# Side-chain chemistry at a nanobody interface with a PE family protein

The binding site on this PE family protein from Umezawaea poses a mixed chemical problem. Its largely helical surface sets aliphatic and aromatic groups among arginines and polar amides, so a binder must cover hydrocarbon while leaving polar atoms access to water or a hydrogen-bonding partner.

Target sequence: MSIDNADPVAVLRTAVQVASAPLFRLNDQPSRRPSPVVGEAVNRALGAFVATARPVQAQLAALISADPLGPVATAVNHVRLAFGHFGTDEDRLDAACAELDAARKALDGQEAEDLPNLHPPIRG

Starting nanobody (VHH) sequence: QVQLQESGGGLVQAGGSLRLSCAASGSILSSLYHGWYRQAPGKQREFVAISLLGQLYYAGSVKGRFTISRDNAKNTVYLQMNSLEPEDTAVYYCNVYSGGRFYWGQGTQVTVSA

Predicted starting complex, target first:
Amino acid sequence: MSIDNADPVAVLRTAVQVASAPLFRLNDQPSRRPSPVVGEAVNRALGAFVATARPVQAQLAALISADPLGPVATAVNHVRLAFGHFGTDEDRLDAACAELDAARKALDGQEAEDLPNLHPPIRG
Amino acid sequence: QVQLQESGGGLVQAGGSLRLSCAASGSILSSLYHGWYRQAPGKQREFVAISLLGQLYYAGSVKGRFTISRDNAKNTVYLQMNSLEPEDTAVYYCNVYSGGRFYWGQGTQVTVSA
């Protein structure tokens, strides 16, 4: 029962990585991609995220409730943004990649204030 | 395999309420993703409400007025819409992730008159 011993944050990090890696590879290709390929890839990436994170859903929910401005809550909200975007397939792929990268950074502890001109920092 | 059917749309006066239903023909008991989207005339489809891993997210324009929920016994997802405004007029679509796939309904029209 290896999943019962898993750190829920580590599982979330893996879920983000499993979802993002194929999309990053697709986005790095220099040639134009057919529209159905991008749409299918984005939908499959959400499915991979959900399937990977499902065993720790309750633990993630508790972490978010305990710290709604923390890294877990921030990362899951970025995942929601990654898959809630509509537009051209190019816009969807770009948005998914940007938001999944932000989710990864939130879990790795990279501070947002080190990114110039994104937002004025609000620190308490 | 899942088929989705939205219902509960119609014509309602501003300030009124409607409850949309999205009935699934197959089991959605363990779905960790479901949502409602809408498309107004001449606009692109936009997010309204999403449940992801049990966390609820709402578009800013509907927060506080709309509530997403699910009844697993009935295999149905709901959108409760209160304090409706003419700007809420749109075709409303549900979607569900189930069995490794995403499914969409055919949509239900909501029209809010002044």
């Amino acid at each position: 029962m290896s999943i019962d011993n898993a750190d829920p944050v580590a599982v979330l990090r893996t879920a983000v990585q499993v979802a993002s890696a194929p999309l990053f590879r697709l986005n790095d290709q220099p040639s134009r991609r057919p529209s159905p390929v991008v749409g299918e890839a984005v939908n499959r990436a959400l499915g991979a995220f959900v399937a990977t994170a499902r065993p720790v859903q309750a633990q993630l929910a508790a972490l978010i409730s305990a710290d709604p401005l923390g890294p877990v809550a921030t990362a899951v909200n970025h995942v929601r943004l990654a898959f809630g975007h509509f537009g051209t397939d190019e816009d969807r792929l770009d948005a998914a990649c940007a938001e999944l990268d932000a989710a990864r950074k939130a879990l790795d502890g990279q501070e947002a204030e080190d990114l110039p001109n994104l937002h004025p920092p609000i620190r308490g | 395999q899942v088929q989705l059917q939205e219902s509960g749309g119609g014509l309602v006066q501003a300030g009124g309420s409607l409850r949309l239903s999205c009935a699934a023909s197959g089991s959605i008991l363990s779905s960790l993703y479901h949502g409602w989207y809408r498309q107004a005339p001449g606009k692109q489809r936009e997010f309204v409400a999403i449940s992801l891993l049990g966390q609820l997210y709402y578009a800013g324009s509907v927060k506080g007025r709309f509530t997403i929920s699910r009844d697993n016994a009935k295999n149905t997802v709901y959108l409760q819409m209160n304090s409706l405004e003419p700007e809420d007029t749109a075709v409303y679509y549900c979607n569900v992730y189930s069995g490794g796939r995403f499914y969409w309904g055919q949509g239900t029209q909501v029209t809010v008159s002044a």

All structures and outcomes here come from computation, not measurement. Residues are numbered sequentially along each chain, not by an antibody convention, and CDR1 to CDR3 denote the binder's complementarity-determining loops. Each trial modifies the current lead, which is initially the starting design.

## 1. Positions 32, 52, 53 and 57

Changing the binder's Leu32 to Ile, Leu52 to Tyr, Leu53 to Tyr and Tyr57 to Phe gives a large predicted loss. In the current lead, Leu32 of CDR1 meets target Val50, Arg54 and Gln57. In CDR2, Leu52 lies against target Val79 and Arg80, Leu53 against Phe49, Ala53 and Gln57, and Tyr57 against Asn77 and Arg80. The variant cannot be placed reliably. The new rings may crowd the interface, but no substitution can be blamed individually.

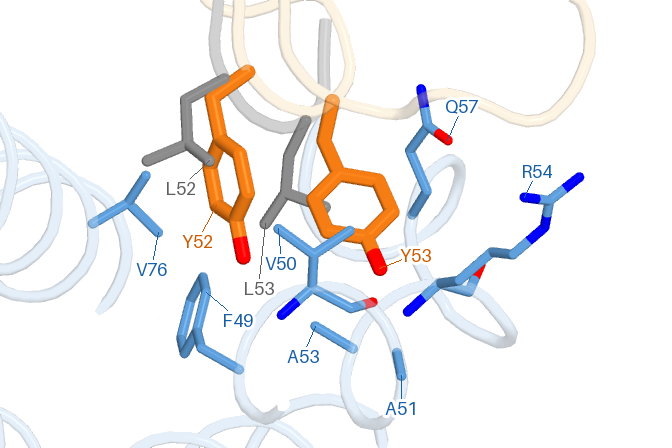
Leu52 to Tyr and Leu53 to Tyr are overlaid on the earlier pose, with old side chains gray, new ones orange and target residues, including Phe49, Gln57 and Val76, blue. Here and below, any dashes link polar atoms that lie close in one sampled model; only those that persist from model to model count as bonds in the text.

## 2. Positions 30 and 102

With Ser30 to Arg and Phe102 to Tyr, the nanobody is predicted to bind much more weakly. Ser30 in CDR1 only grazes target Arg54, while Phe102 in CDR3 rests on target Leu46. No dependable binding geometry emerges afterward. Repulsion between arginines and the cost of burying a hydroxyl are both plausible causes.

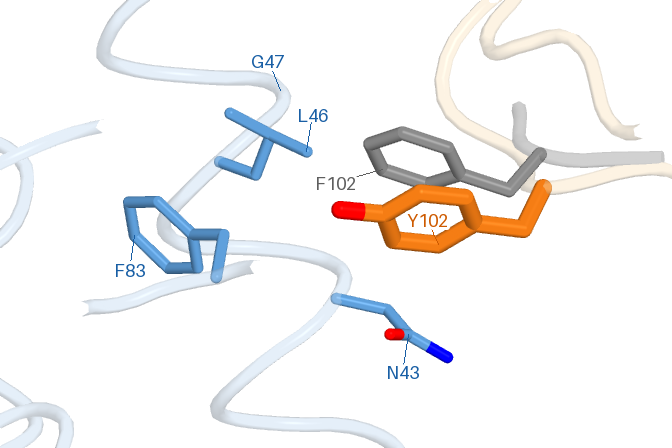
Phe102 to Tyr is superimposed on the earlier pose near target Asn43, Leu46 and Phe83.

## 3. Position 57

The single substitution Tyr57 to Ala is predicted to be very harmful. Alanine removes the ring that lies against target Asn77 and Arg80, and the binder's placement becomes uncertain. Aromatic faces pair well with arginine side chains, and a methyl group probably offers too little surface in exchange.

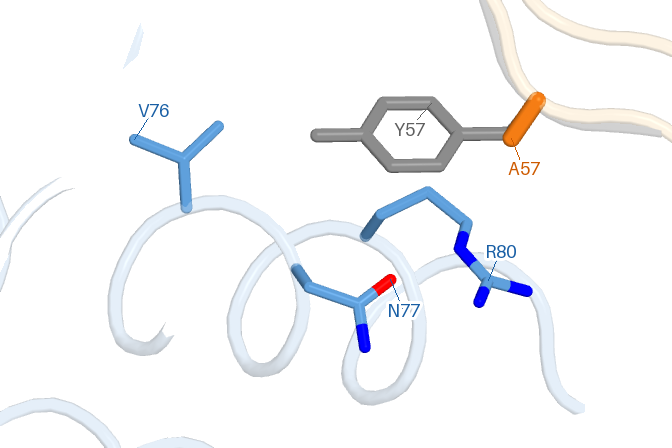
Tyr57 to Ala is laid onto the earlier pose beside target Val76, Asn77 and Arg80.

## 4. Positions 30 and 53

Ser30 to Gly together with Leu53 to Ser produces a large predicted loss. Binder Ser30 has only marginal contact with target Arg54, whereas Leu53 covers target Phe49, Ala53 and Gln57. With no reliable model of the new complex, either lost hydrophobic cover or a more flexible CDR1 could be responsible.

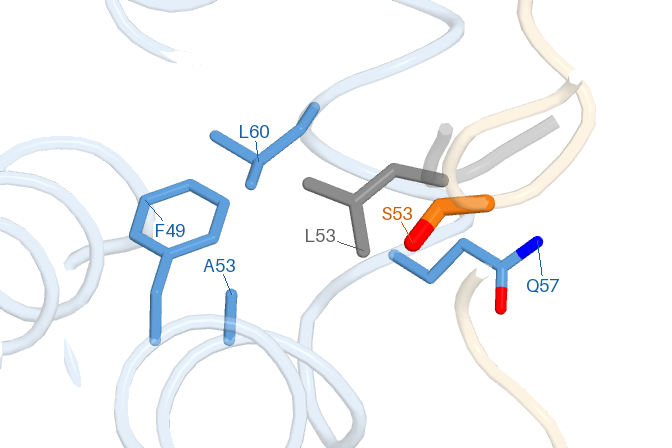
Leu53 to Ser is overlaid on the earlier pose with target Phe49, Ala53 and Gln57.

## 5. Position 55

After Gln55 to Ser, the binder is predicted to bind far more weakly. This CDR2 glutamine touches target Ile64, and the variant has no trustworthy placement. Although glutamine ends in a polar amide, its methylene groups can meet hydrocarbon, and serine may be too small and polar to do the same.

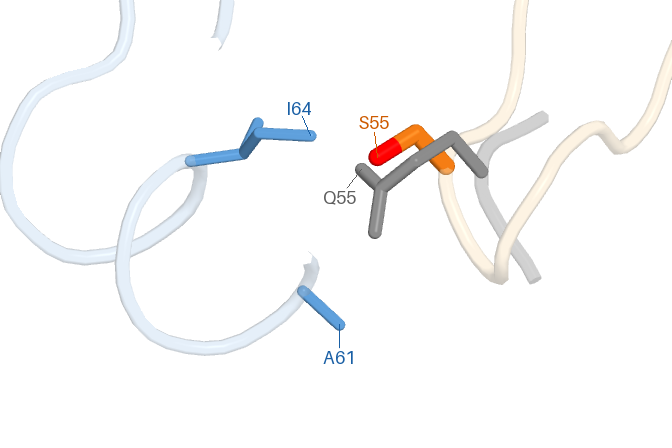
Gln55 to Ser is shown with target Ala61 and Ile64.

## 6. Position 57

Tyr57 to Ile brings a large predicted loss. The binder gives up the ring that meets target Asn77 and Arg80, and its new contacts cannot be assigned with confidence. Taken with the alanine result, this suggests that hydrophobicity is insufficient and that tyrosine's flat shape, reach or hydroxyl matters.

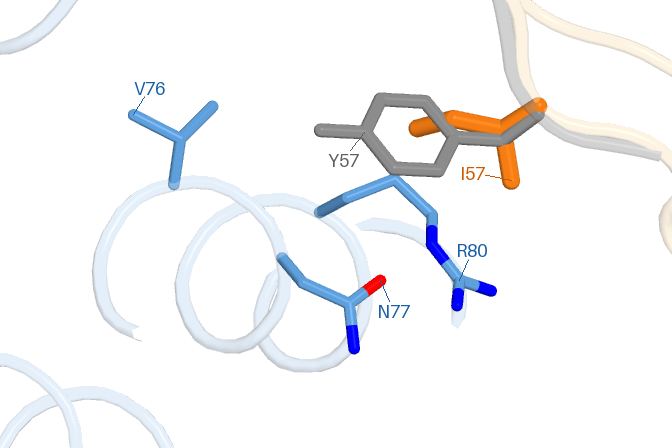
Tyr57 to Ile is superimposed on the earlier pose near target Val76, Asn77 and Arg80.

## 7. Position 53

Leu53 to Gln is predicted to be strongly harmful, and the starting design remains the current lead. Glutamine roughly preserves size but brings an amide to the spot where leucine meets target Phe49, Ala53 and Gln57. No convincing complex results. A preference for nonpolar contact here would also fit the serine variant in trial 4.

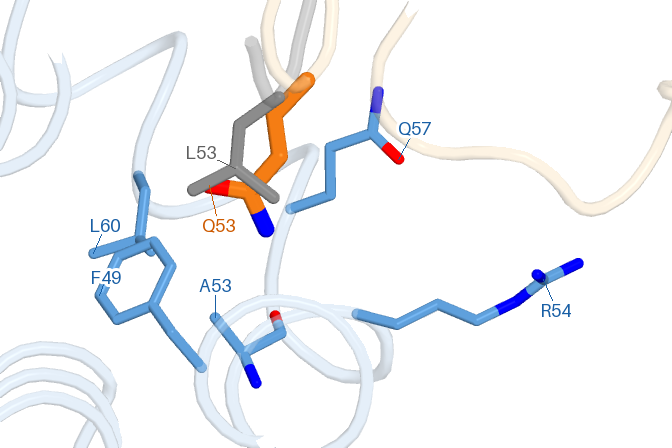
Leu53 to Gln is laid onto the earlier pose beside target Phe49, Ala53 and Gln57.

## 8. Positions 52 and 55

Leu52 to Trp with Gln55 to Ile gives a predicted gain, and both enter the current lead. Trp52 retains leucine's contacts with target Val79 and Arg80 and extends to Leu46, Phe49, Val50 and Val76. It also hydrogen-bonds to the Val76 backbone, as an indole NH can and a leucine side chain cannot. Ile55 still meets target Ile64, while framework Arg45 loses contact with target Phe86. Tryptophan's broader coverage is an attractive explanation, but the substitutions are not separated here.

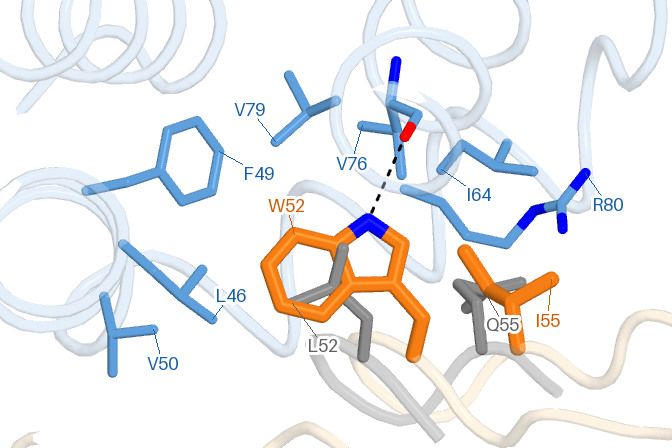
Leu52 to Trp and Gln55 to Ile are shown among target Leu46, Phe49, Ile64, Val76 and Arg80.

## 9. Position 56

With Leu56 to Pro, the nanobody is predicted to bind much more tightly and becomes the current lead. Neither residue at this CDR2 position makes sustained contact with the target. The gains appear elsewhere, as binder Tyr33, Tyr37 and Phe47 engage target Phe83, Phe86 and Arg80, respectively. Proline restricts backbone rotation, so it may favor a loop shape that seats the whole binding face better.

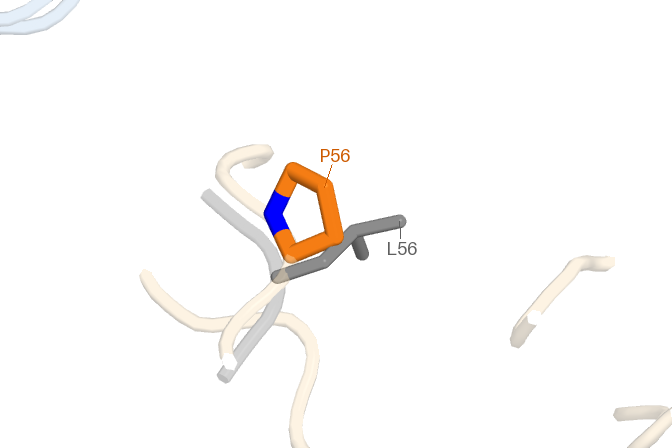
Leu56 to Pro is shown with no target residue near enough to draw.

## 10. Positions 32 and 100

Combining Leu32 to Pro with Gly100 to Phe causes a large predicted loss. Pro32 keeps contact with target Val50 but gives up Arg54. In CDR3, Phe100 lies against target Gly47, whereas glycine only brushes Asn43. Binder Phe47 also parts from target Arg80, and Ile55 from target Ala61, suggesting a disturbance that spreads beyond the substituted positions.

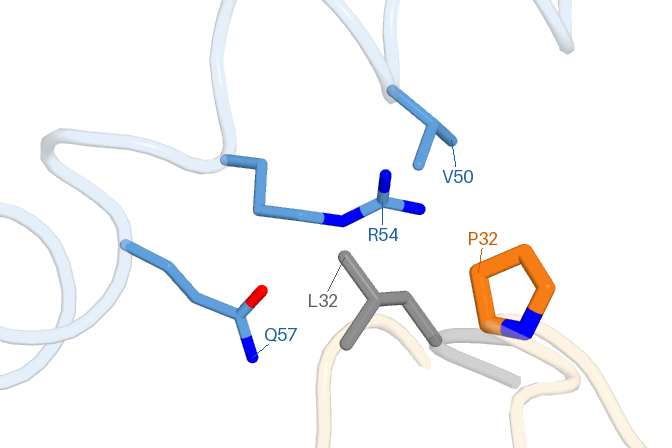
Leu32 to Pro is shown beside target Val50, Arg54 and Gln57.

## 11. Positions 34, 52, 53 and 57

His34 to Met, Trp52 to Leu, Leu53 to Val and Tyr57 to Phe are jointly predicted to be very harmful. Binder position 34 still makes no steady contact. Leu52 retains target Phe49, Val79 and Arg80 but loses Leu46, Val50 and Val76, including the hydrogen bond. Val53 touches target Phe49 instead of Gln57 and Val76, and its backbone no longer bonds to Gln57.

Phe57 keeps target Asn77 and Arg80 and adds Val76, while binder Ile55 reaches target Leu60 and Tyr97 reaches target Asn43. These additions apparently cannot offset what CDR2 loses.

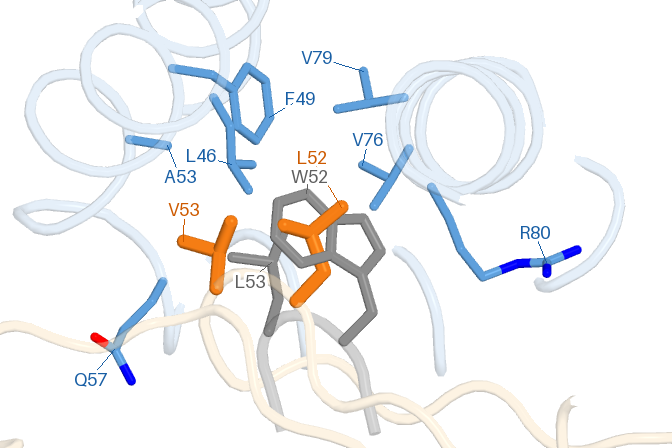
Trp52 to Leu and Leu53 to Val are shown with target Leu46, Phe49, Gln57, Val76 and Arg80.

## 12. Positions 53, 54, 57 and 102

Leu53 to Phe, Gly54 to Ala, Tyr57 to Ser and Phe102 to Glu yield a large predicted loss. In the current lead, Leu53 meets target Gln57 and Val76, and Gly54 skims Gln57. The variant's orientation is unresolved. Possible causes include crowding at those positions, removal of the ring beside target Asn77 and Arg80, and a new charge next to target Leu46.

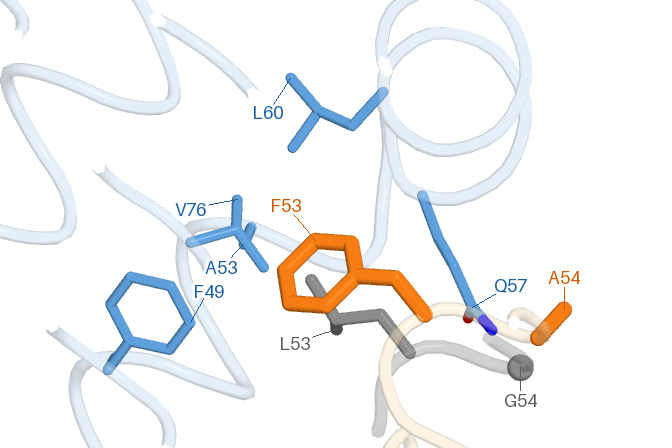
Leu53 to Phe and Gly54 to Ala appear near target Phe49, Gln57 and Val76.

## 13. Position 32

With Leu32 to Pro alone, the binder is predicted to bind far more weakly. Proline again retains target Val50 and loses Arg54, while binder Tyr33 separates from target Phe83 and Leu53 from target Val76. Proline is therefore sufficient for a loss in this background, perhaps through its shorter reach or its constraint on CDR1.

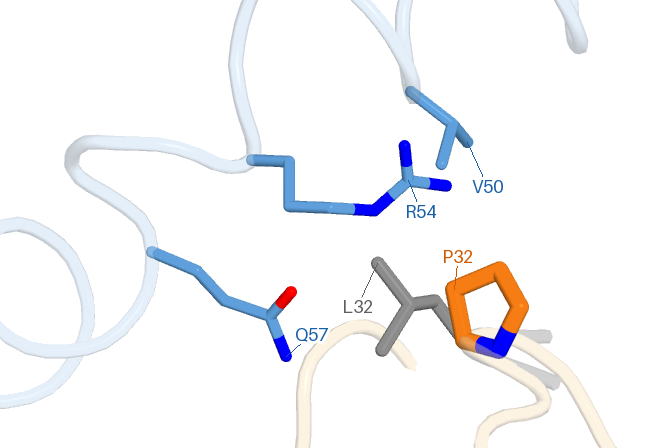
Leu32 to Pro is drawn with target Val50, Arg54 and Gln57.

## 14. Positions 32, 34, 98 and 100

Leu32 to Pro, His34 to Tyr, Ser98 to Glu and Gly100 to Phe are together predicted to be helpful, and all pass into the current lead. As in trial 10, Pro32 touches target Val50 and Phe100 touches target Gly47. Positions 34 and 98 have no persistent target contact before or after. Binder Tyr33 shifts from target Phe83 to Gly84, Tyr97 gains target Asn43, and Phe102 gains target Phe86. The Ser30 backbone loses its hydrogen bond to target Arg54, and Ile50 leaves target Arg80.

Only Tyr34 and Glu98 distinguish this variant from that of trial 10, so one or both account for the reversal. Direct contacts do not explain their effect, which may involve repositioning CDR1 and CDR3.

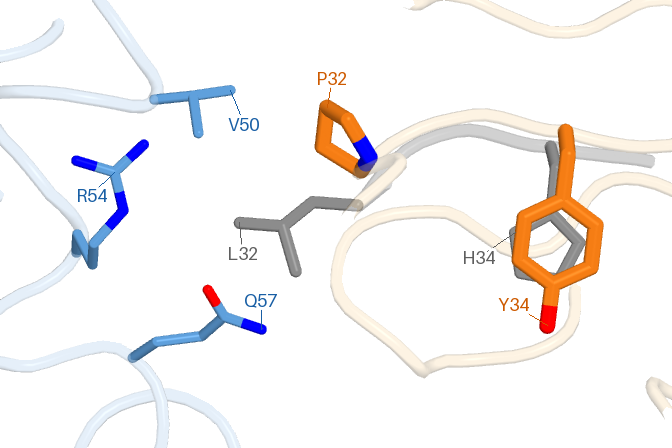
Leu32 to Pro and His34 to Tyr are shown with target Val50, Arg54 and Gln57.

## 15. Positions 54, 57, 100 and 102

Gly54 to Leu, Tyr57 to Asp, Phe100 to Val and Phe102 to Lys lead to a large predicted loss. The set adds bulk near target Gln57 and removes the rings that meet target Asn77 and Arg80, Gly47, and Leu46 and Phe86, respectively. No reliable arrangement is found. Any attraction between the new aspartate and target Arg80 seems insufficient to compensate.

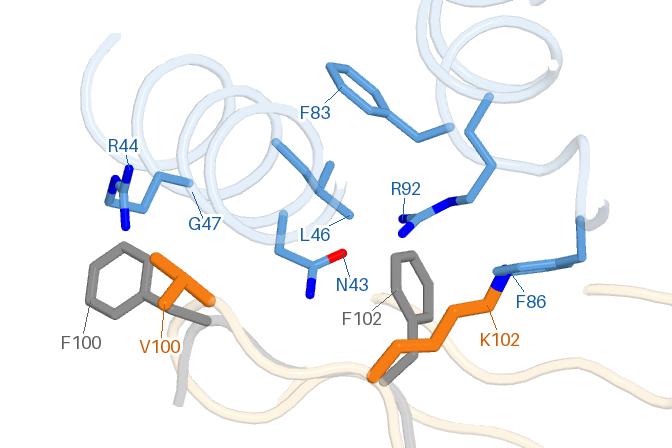
Phe102 to Lys and Phe100 to Val are overlaid on the earlier pose near target Leu46, Gly47 and Phe86.

## 16. Position 52

Trp52 to Val is predicted to be very harmful. Valine keeps contact with target Val76 and Arg80 but loses Leu46, Phe49, Val50, Val79 and the hydrogen bond to Val76. Binder Tyr33 moves from target Gly84 to Leu46 and bonds to the Arg80 backbone, Ser30 recovers its bond to target Arg54, and Phe102 leaves target Phe86. This single substitution isolates tryptophan's advantage over valine, which probably reflects the indole's breadth and its hydrogen bond.

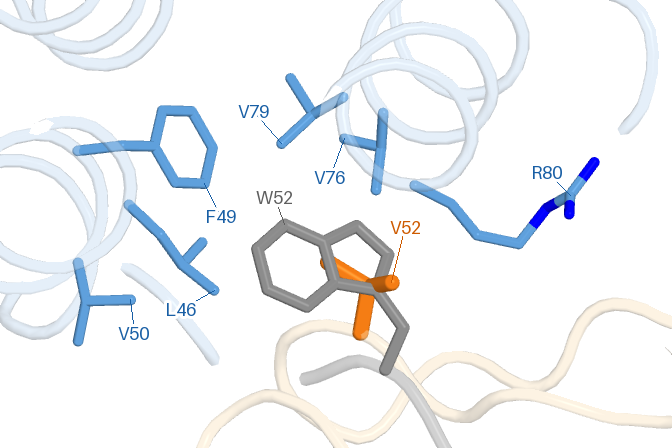
Trp52 to Val is shown among target Leu46, Phe49, Val50, Val76, Val79 and Arg80.

## The resulting design and what the predictions favor

The best design overall is that of trial 14, with a confidently modelled interface and a large predicted gain over the start. It carries Leu32 to Pro, His34 to Tyr, Leu52 to Trp, Gln55 to Ile, Leu56 to Pro, Ser98 to Glu and Gly100 to Phe.

Final sequence: QVQLQESGGGLVQAGGSLRLSCAASGSILSSPYYGWYRQAPGKQREFVAISWLGIPYYAGSVKGRFTISRDNAKNTVYLQMNSLEPEDTAVYYCNVYEGFRFYWGQGTQVTVSA

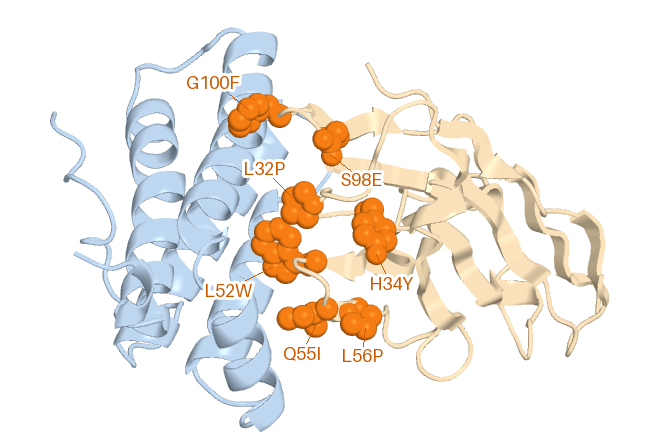
The final complex shows the target in pale blue and the binder in pale orange, with side chains that differ from the start as orange spheres.

The predictions favor a CDR2 in which Trp52 spans the target's hydrophobic patch and bonds to the Val76 backbone, nonpolar Leu53 sits beside target Gln57, and aromatic Tyr57 meets target Asn77 and Arg80. Position 55 accommodates glutamine or, alongside Trp52, isoleucine. Proline is favored at 56, apparently for its effect on loop shape.

Aromatic side chains supply much of the remaining interface, although their individual contributions are not isolated. Binder Tyr97 hydrogen-bonds to the backbone of target Asn43 and Gly47, Phe100 covers Gly47, and Phe102 bridges target Leu46 and Phe86. From the framework, Tyr37 and Trp104 also meet Phe86, and Phe47 meets target Arg80.

The predictions disfavor shrinking binder Trp52, making position 53 polar, placing serine at 55 or giving position 57 an aliphatic side chain. Charge at 102 appears only in losing combinations, and Pro32 is favored only in company with Tyr34, Glu98 and Phe100.